# Shaping an antibody Fv against an MmcQ/YjbR family protein

The target is an MmcQ/YjbR family DNA-binding protein from Bacteroidales.

Target sequence: MVIFTESLNIEEVRDYCLAKPFVTEDMPFGDGYVTFRIAGKIFCCLPLARGRIVQLKWNPDEFDDVVETYSYVCQAWHWHKRHMIQFDFDESPIPDSVVQMLIDRSYQYVKGRLTKRQKAELGL

Starting Fv, numbered sequentially along each chain: VH: QVQLVQSGAEVKKPGASVKVSCKASGYGANYNQVHWVRQAPGQGLEWMGRINASHGNTKYAPRLQDRVTMTRDTSTSTVYMELSSLRSEDTAVYYCASTPGVFYYWGQGTTVTVSS VL: DVVMTQSPLSLPVTLGQPASISCKSSQSLLFSNGKNYLNWFQQRPGQSPRRLIYQASNRAPGVPDRFSGSGSGTDFTLKISRVEAEDVGVYYCLQSLEEPRLFGQGTRLEIK

The predicted pose of the binder on its target:
Amino acid sequence: MVIFTESLNIEEVRDYCLAKPFVTEDMPFGDGYVTFRIAGKIFCCLPLARGRIVQLKWNPDEFDDVVETYSYVCQAWHWHKRHMIQFDFDESPIPDSVVQMLIDRSYQYVKGRLTKRQKAELGL
Amino acid sequence: QVQLVQSGAEVKKPGASVKVSCKASGYGANYNQVHWVRQAPGQGLEWMGRINASHGNTKYAPRLQDRVTMTRDTSTSTVYMELSSLRSEDTAVYYCASTPGVFYYWGQGTTVTVSS
Amino acid sequence: DVVMTQSPLSLPVTLGQPASISCKSSQSLLFSNGKNYLNWFQQRPGQSPRRLIYQASNRAPGVPDRFSGSGSGTDFTLKISRVEAEDVGVYYCLQSLEEPRLFGQGTRLEIK
């Protein structure tokens, strides 16, 4: 059995996002930004020109809780207030399990808000 | 490019309070983590605490926690550090420092002189 | 608290020669993600500190490649391969593993 002891990096975050069902990747703002979507809706953005930052779509009703629970989580740059969170890999020590859990919650939130048509198109 | 611009120098008497501002401007100035670091004359750097400008949550150095308060004003992209019950030992340059990463951006520093 | 100890505290160096500064932490700075949360800062006379190195060995943007960081766990080193006149100042290590974030005492680099 191989135990993974390596830390996540930006490329591993990209791979983690792409491994989720129905995820697509695009660069809508040029080479410096990588965006991950389900049914066209963003759940994760990597603003590569700005450092090692992960931005995640978030339930605004849960924004205060996540920021209070994880001191390294903040409001995301350039996004509507409370609707996106971000964290910086280089600023704070963040356990890999927390990074993955935050990505999972973002994915499930966006997936759960798909319209009936969008869900039908994906066979959901 | 983020710039951190601090308020001007202050002269205070022992027992007074001082409130130093740090205004973020430029691209990406979204109130992430802002830290305060001071440096007494001829001395090293001392971390005072930080504020998560997105929510207002704070953490203070234990030596200062009874006297320091950090606040934010999201409408002006400004954070504040207030130090009360000033002593001569509080004479220092006070810096704000911010993300991305660990203290990549620094303010220009604010000299606070405490003298009788 | 994770206490940081620097040596030497004073470092006179001849222009063009290498310089080496040691930083030791009272606890390991190696986190479960495989990264060392050890940073190096330079403060030139009369200026704000400037970040040189993060996560023990990564140069910050705009930092010349004559600066390098190494080490892991509790023992870290900053090296300048060839000291230039503009390198005069005080160098600080900082642990960012936990709060309170604590600096080393500083190493004053001077040209002799």
């Amino acid at each position: 059995m191989v135990i993974f002891t390596e830390s996540l990096n930006i490329e591993e975050v990209r791979d983690y996002c792409l491994a989720k069902p129905f995820v697509t990747e695009d660069m809508p703002f040029g080479d410096g930004y990588v965006t991950f979507r389900i049914a066209g809706k963003i759940f994760c953005c990597l603003p590569l020109a700005r450092g090692r930052i992960v931005q995640l779509k978030w339930n605004p009703d849960e924004f205060d809780d996540v920021v209070e629970t994880y001191s390294y989580v903040c409001q995301a740059w350039h996004w509507h207030k409370r609707h996106m969170i971000q964290f910086d890999f280089d600023e704070s020590p963040i356990p890999d399990s927390v990074v993955q859990m935050l990505i999972d919650r973002s994915y499930q939130y966006v997936k759960g808000r798909l319209t009936k048509r969008q869900k039908a198109e994906l066979g959901l | 490019q983020v710039q951190l611009v601090q308020s001007g120098a202050e002269v205070k008497k022992p027992g007074a309070s001082v409130k130093v501002s740090c205004k973020a401007s430029g691209y990406g100035a979204n109130y992430n983590q802002v830290h305060w670091v001071r440096q007494a004359p001829g001395q090293g750097l001392e971390w005072m605490g930080r504020i998560n400008a997105s929510h207002g949550n704070t953490k203070y150095a234990p030596r200062l926690q009874d006297r320091v308060t950090m606040t934010r004003d999201t409408s002006t992209s400004t954070v504040y550090m207030e130090l009360s019950s000033l002593r001569s030992e509080d004479t220092a340059v006070y810096y704000c420092a911010s993300t991305p990463g660990v203290f990549y951006y620094w303010g220009q520093g604010t000299t606070v002189t405490v003298s009788s | 608290d994770v206490v940081m100890t620097q040596s030497p505290l004073s470092l006179p160096v001849t222009l063009g020669q290498p310089a080496s500064i040691s930083c030791k932490s009272s606890q390991s700075l190696l986190f479960s993600n495989g990264k060392n949360y050890l940073n190096w800062f330079q403060q030139r006379p009369g200026q704000s500190p400037r970040r040189l190195i993060y996560q023990a060995s990564n140069r910050a943007p705009g930092v010349p490649d004559r600066f390098s960081g190494s080490g892991s766990g509790t023992d870290f080193t900053l090296k300048i391969s060839r000291v230039e006149a503009e390198d005069v100042g005080v160098y600080y290590c900082l642990q960012s593993l936990e709060e309170p974030r604590l600096f080393g005492q500083g190493t004053r680099l001077e040209i002799k």

Every structure and outcome here comes from computation, and none from experiment.

## CDR-H3 and the light-chain framework

Is H:P100D/L:Y54R beneficial, detrimental or neutral? The prefixes mark the binder's heavy and light chains, and target residues go without. H:P100 only grazes R50 and D88, while L:Y54 rests against D90.

The prediction is beneficial, and this variant becomes the parent, the design on which further trials build. H:D100 forms a salt bridge with R50, and L:R54 forms one with D90 despite lying near the like-charged R52. L:K35 and L:R51 also pair with D90 and E91, respectively. Matching charges probably explains the gain, though neither mutation can be credited alone.

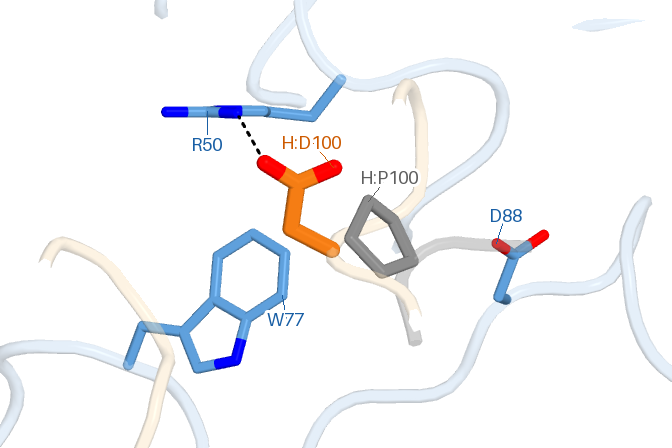
H:P100D beside R50, W77 and D88, with the old side chain gray, the new one orange and target residues blue. Each close-up shows one of several predicted models, with close polar atoms joined by dashes; the description keeps to bonds found in a majority of the models.

## CDR-L1 and the heavy-chain loops

Does H:R50Y/L:Y37V bind more tightly than the parent? H:R50 hardly reaches S71, whereas L:Y37 lies against S92 and P93 and hydrogen-bonds to the S92 backbone.

No, predicted binding is far weaker, and the parent stays. The variant cannot be placed on the target with confidence. Valine lacks tyrosine's reach and hydroxyl, a plausible cause, although the heavy-chain mutation may contribute.

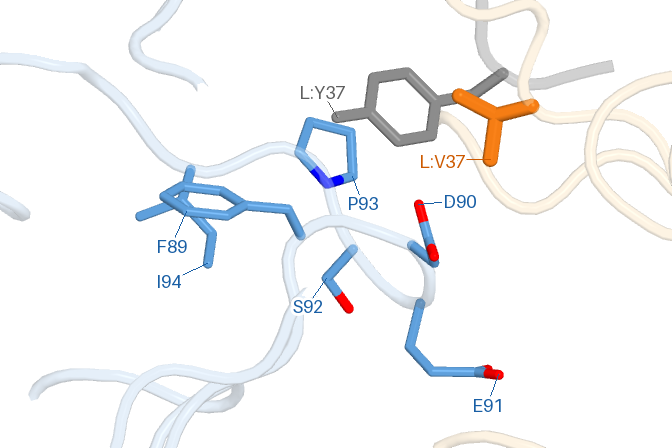
L:Y37V with the target's F89 to I94.

Does H:N32L/H:V102T push affinity up or down? H:N32 brushes W77, and H:V102 leans on the target's R50.

Down, by prediction, so the pair is dropped. H:L32 finds no lasting contact, and H:T102 trades the packing on R50 for a hydrogen bond to the G51 backbone. That bond may be poor compensation for the lost packing.

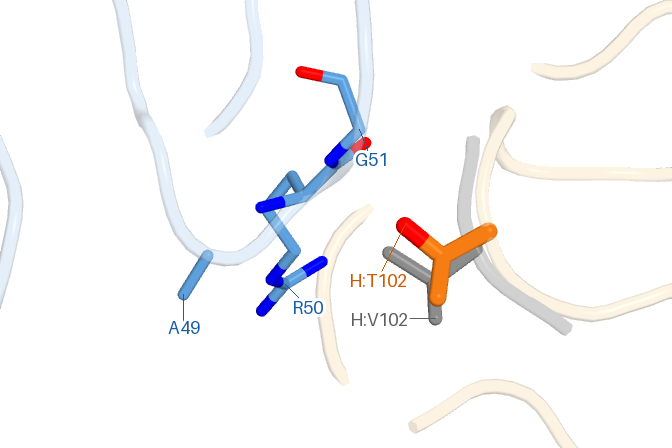
H:V102T next to A49, R50 and G51.

How would you classify H:G28L/H:S54Y? H:G28 skims W77 and H78. H:S54 sits against C74 and Q75, with a hydrogen bond to the Q75 backbone.

It is predicted to be detrimental and is set aside. H:L28 holds no steady contact, and H:Y54 packs against F63 and V67 instead of serine's partners. H:H55 gains a bond to the V67 backbone, but H:N52 loses its bond to that of V73. The large ring seems to disturb close backbone bonding that a small polar residue allows.

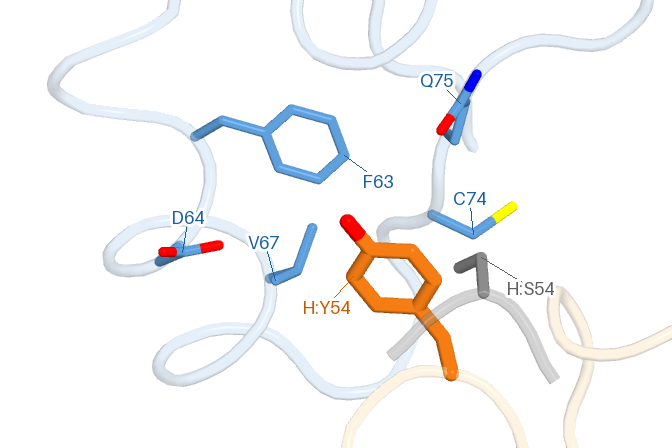
H:S54Y among F63, D64, V67, C74 and Q75.

Would H:Y27L/H:V102Y hold the target more tightly? H:Y27 touches R50, W77 and H78, and H:V102 touches R50.

Yes, modelled binding is tighter, making this the new parent. H:L27 keeps only W77, while H:Y102 still packs against R50. Elsewhere, H:Y31 meets A76 and H:H55 hydrogen-bonds to E68. A ring offers arginine a broader surface than valine does, which may help, but the two mutations are not separated.

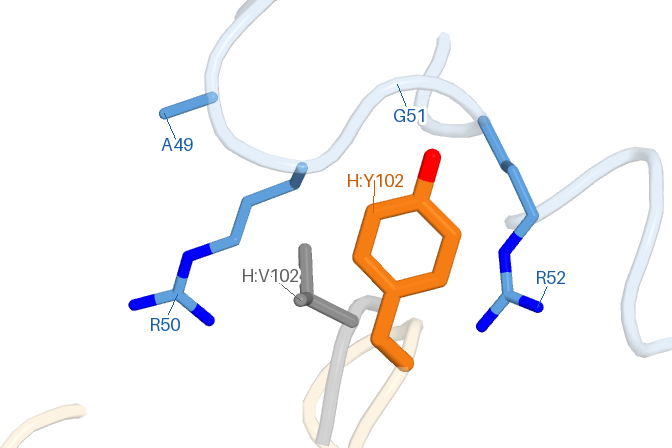
H:V102Y alongside A49, R50, G51 and R52.

## The loop from F89 to P95

Which way does L:F31Y/L:Q55Y move affinity? L:F31 covers P93, I94 and P95, and L:Q55 hydrogen-bonds to both the side chain and the backbone of D90.

Sharply down in the prediction, and the parent is kept. No reliable pose emerges. An added hydroxyl may suit the nonpolar patch poorly, or tyrosine may be unable to reproduce glutamine's bonds to D90.

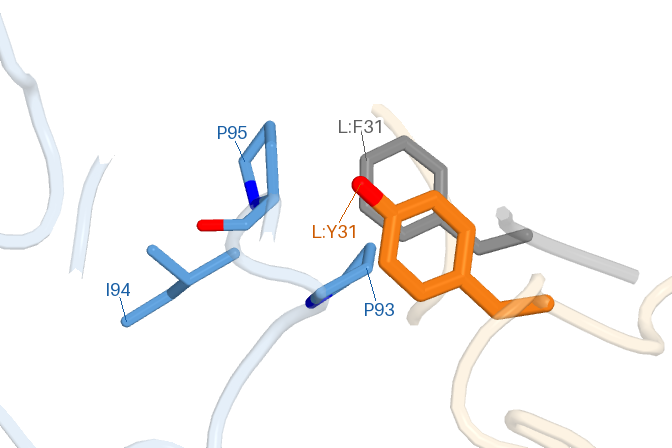
L:F31Y with P93, I94 and P95.

Is H:D100Y/L:Y37R helpful, harmful or neutral? H:D100 packs against R50 and forms a salt bridge with it. L:Y37 lies along E91, S92 and P93, bonding to the S92 backbone.

It is predicted to be very harmful and goes no further. The placement is too uncertain to read new contacts from. One mutation removes a charge pair and the other removes a ring from beside a proline, so either could be responsible.

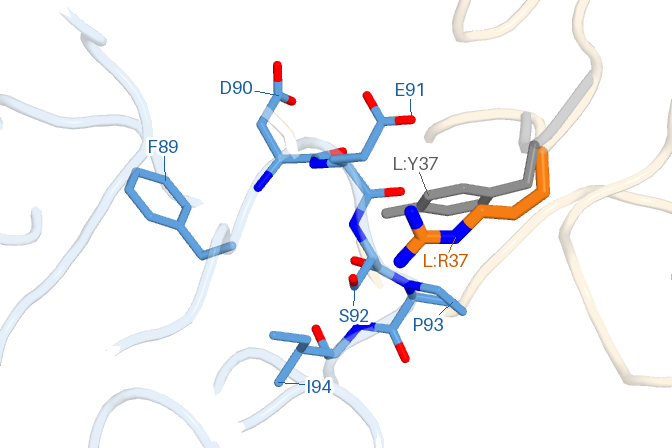
L:Y37R near F89 to I94, with the variant laid onto the parent's pose.

## The strand around C74

Does H:N32G/H:Q33I bind more tightly than the parent? H:N32 makes only glancing contact with C74 and W77, while H:Q33 hydrogen-bonds to the S71 backbone.

Yes, computed binding improves, and both mutations enter the parent. H:I33 packs against C74, which H:G32 just brushes. H:Y102 gains hydrogen bonds to the backbones of L48 and R50, and L:Y37 gains one to that of F89, though H:L27 and H:Y31 let go of W77. Isoleucine suits the fairly nonpolar cysteine, and glycine may let the loops settle differently.

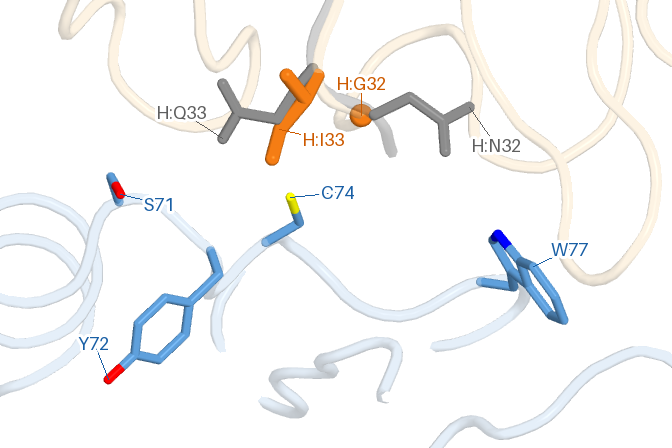
H:N32G/H:Q33I with S71, Y72, C74 and W77.

## The light-chain loops and their heavy-chain neighbors

Does H:F103K/L:R101L raise or lower affinity? H:F103 has no consistent partner on the target, and L:R101 hydrogen-bonds to the E91 backbone.

Neither, it seems: predicted affinity is about the same, and the parent stands. Neither new side chain holds a contact. H:Y102 loses its bonds to L48 and R50, while H:D100, L:N33 and L:K35 gain bonds to R50, I94 and L8, respectively. These shifts may cancel, and the arginine appears replaceable.

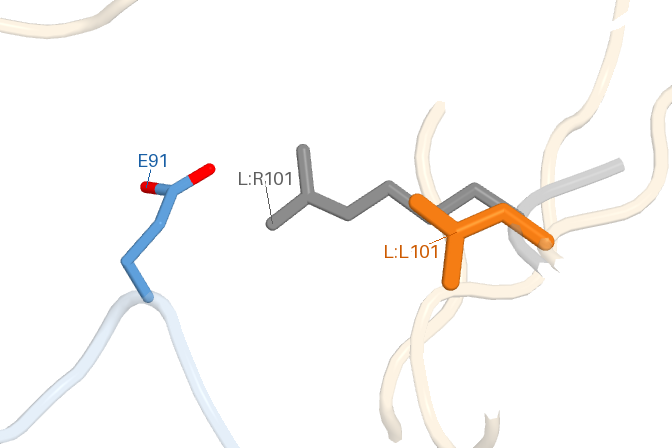
L:R101L beside E91.

What label fits L:F31L/L:Y37H? L:F31 spans P93 to P95. L:Y37 packs against S92 and P93 and bonds to the backbones of F89 and S92.

Strongly detrimental is the prediction, so it is discarded. There is no trustworthy pose. Prolines pack well against aromatic faces, and shrinking both residues around P93 probably weakens that fit.

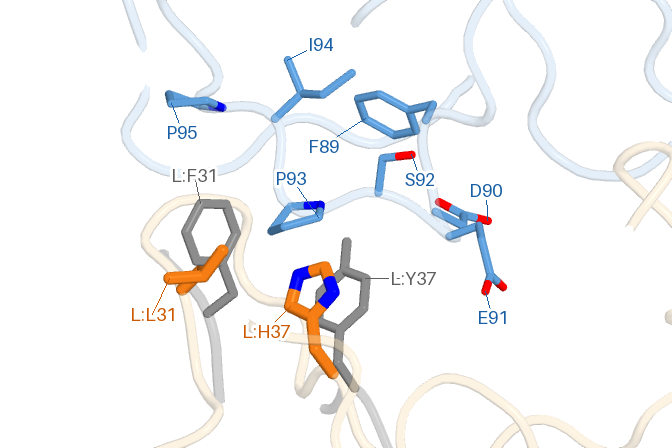
L:F31L/L:Y37H along the target's F89 to P95.

Is binding any tighter with H:N52F/H:D100L? H:N52 hydrogen-bonds to the backbones of S71 and V73, and H:D100 pairs with R50.

No, it is expected to be much weaker, and the parent remains. The complex has no dependable arrangement. Neither nonpolar replacement can make the original polar contacts, which likely leaves their partners unsatisfied.

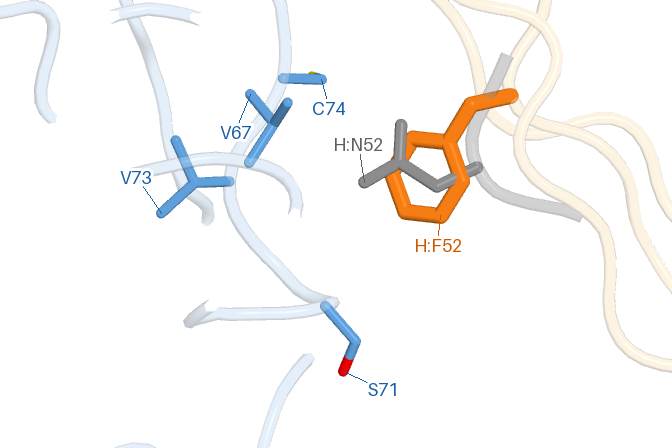
H:N52F with V67, S71, V73 and C74.

Will L:S32V/L:G34Y send affinity up or down? The backbone of L:S32 hydrogen-bonds to S7, which L:G34 scarcely touches.

Modelled affinity goes down, and the pair is not kept. L:Y34 packs against S7 and bonds to D96, but L:V32 loses its hold. Across the interface, H:Y102 gives up its bonds to L48 and R50 and its packing on G51. Added bulk at this edge may shift the whole Fv.

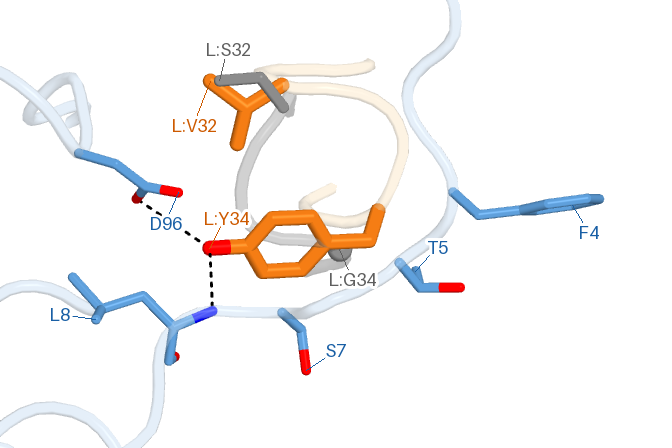
L:S32V/L:G34Y near F4, T5, S7, L8 and D96.

## CDR-H3 and the loop around R50

Where does H:Y102T/L:Y37W fall: beneficial, detrimental or neutral? H:Y102 lies across A49, R50 and G51 and bonds to the L48 and R50 backbones. L:Y37 covers S92 and P93 and bonds to the F89 and S92 backbones.

It is predicted to be severely detrimental and is rejected. H:T102 bonds to A49 and R52 but lacks the ring's packing. L:W37 packs against D90, S92 and P93 without tyrosine's hydrogen bonds. Each tyrosine seems to combine two jobs, and each replacement does only one.

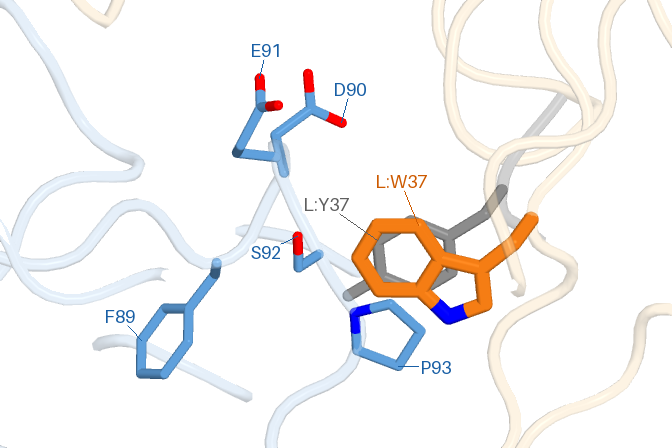
L:Y37W against F89, D90, E91, S92 and P93.

Does H:G28S/H:G101A outdo the parent? H:G28 has no steady contact, while H:G101 lightly touches R50, G51, I53, W77, D88 and E91.

No, computed binding is far weaker, leaving the parent in place. H:S28 finds no partner. H:A101 packs against R50 and I53, but H:Y102 loses its bonds to L48 and R50. Even a methyl group may crowd this spot, although the neutral trial lost those bonds too, so their loss cannot be the whole explanation.

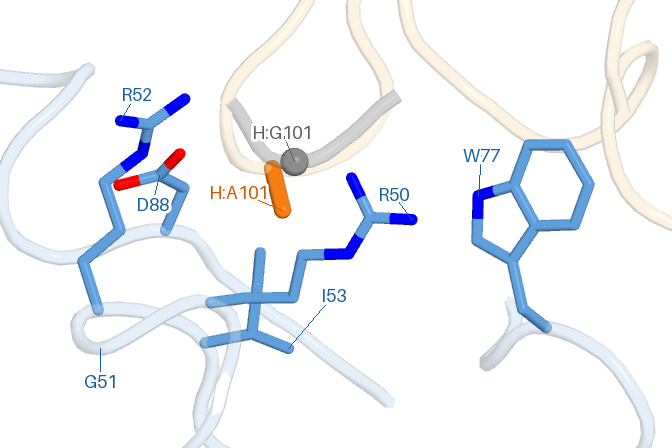
H:G101A amid R50, G51, R52, I53, W77 and D88.

Does affinity rise or fall with H:L27F/H:G101H? H:L27 rests on H78, and H:G101 sits in the same close surroundings.

It is predicted to fall steeply, and the parent is retained. H:F27 reaches R50, W77 and H78, yet H:H101 only grazes R50 and E91. H:Y102 again loses its backbone bonds, and L:Y37 loses its bond to F89. As with alanine, a side chain here probably keeps CDR-H3 from seating properly.

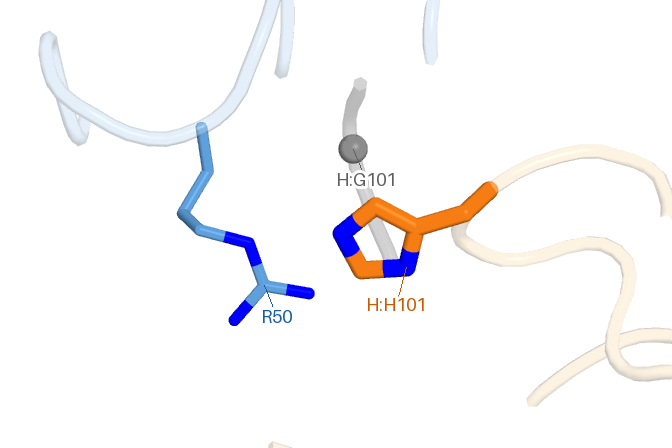
H:G101H near R50, with the parent laid onto the variant's pose.

## What the target wants from a binder

The best design carries H:Y27L/H:N32G/H:Q33I/H:P100D/H:V102Y/L:Y54R. It is predicted to bind far better than the starting Fv, with a confidently modelled interface.

Its sequence is: VH: QVQLVQSGAEVKKPGASVKVSCKASGLGANYGIVHWVRQAPGQGLEWMGRINASHGNTKYAPRLQDRVTMTRDTSTSTVYMELSSLRSEDTAVYYCASTDGYFYYWGQGTTVTVSS VL: DVVMTQSPLSLPVTLGQPASISCKSSQSLLFSNGKNYLNWFQQRPGQSPRRLIRQASNRAPGVPDRFSGSGSGTDFTLKISRVEAEDVGVYYCLQSLEEPRLFGQGTRLEIK

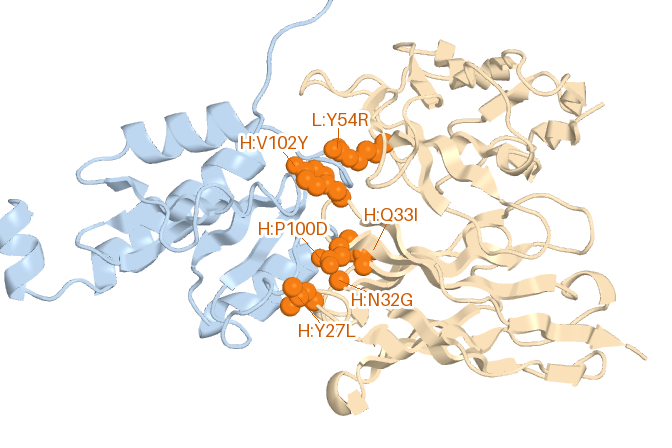
The whole final complex, with the target pale blue, the binder pale orange and the side chains that differ from the start as orange spheres.

Because mutations came in pairs, preferences at single positions remain inferences. Around the target's R50, the predictions favor an acid at H:100, glycine at H:101 and tyrosine at H:102. For D90 and E91, they favor arginines at L:54 and L:51, with glutamine at L:55 bonding to D90.

The patch around P93 appears to want phenylalanine at L:31 and tyrosine at L:37, where every variant with a replacement fares far worse. Near C74, the predictions favor glycine at H:32, nonpolar isoleucine at H:33, and small polar residues at H:52 and H:54 that bond to the target's backbone.

They argue against adding bulk at the H:101 and L:34 glycines, and against giving up salt bridges or backbone hydrogen bonds for larger side chains. Several variants gain contacts and still lose predicted affinity, so a new contact seems worthwhile only when the rest of the interface stays well seated.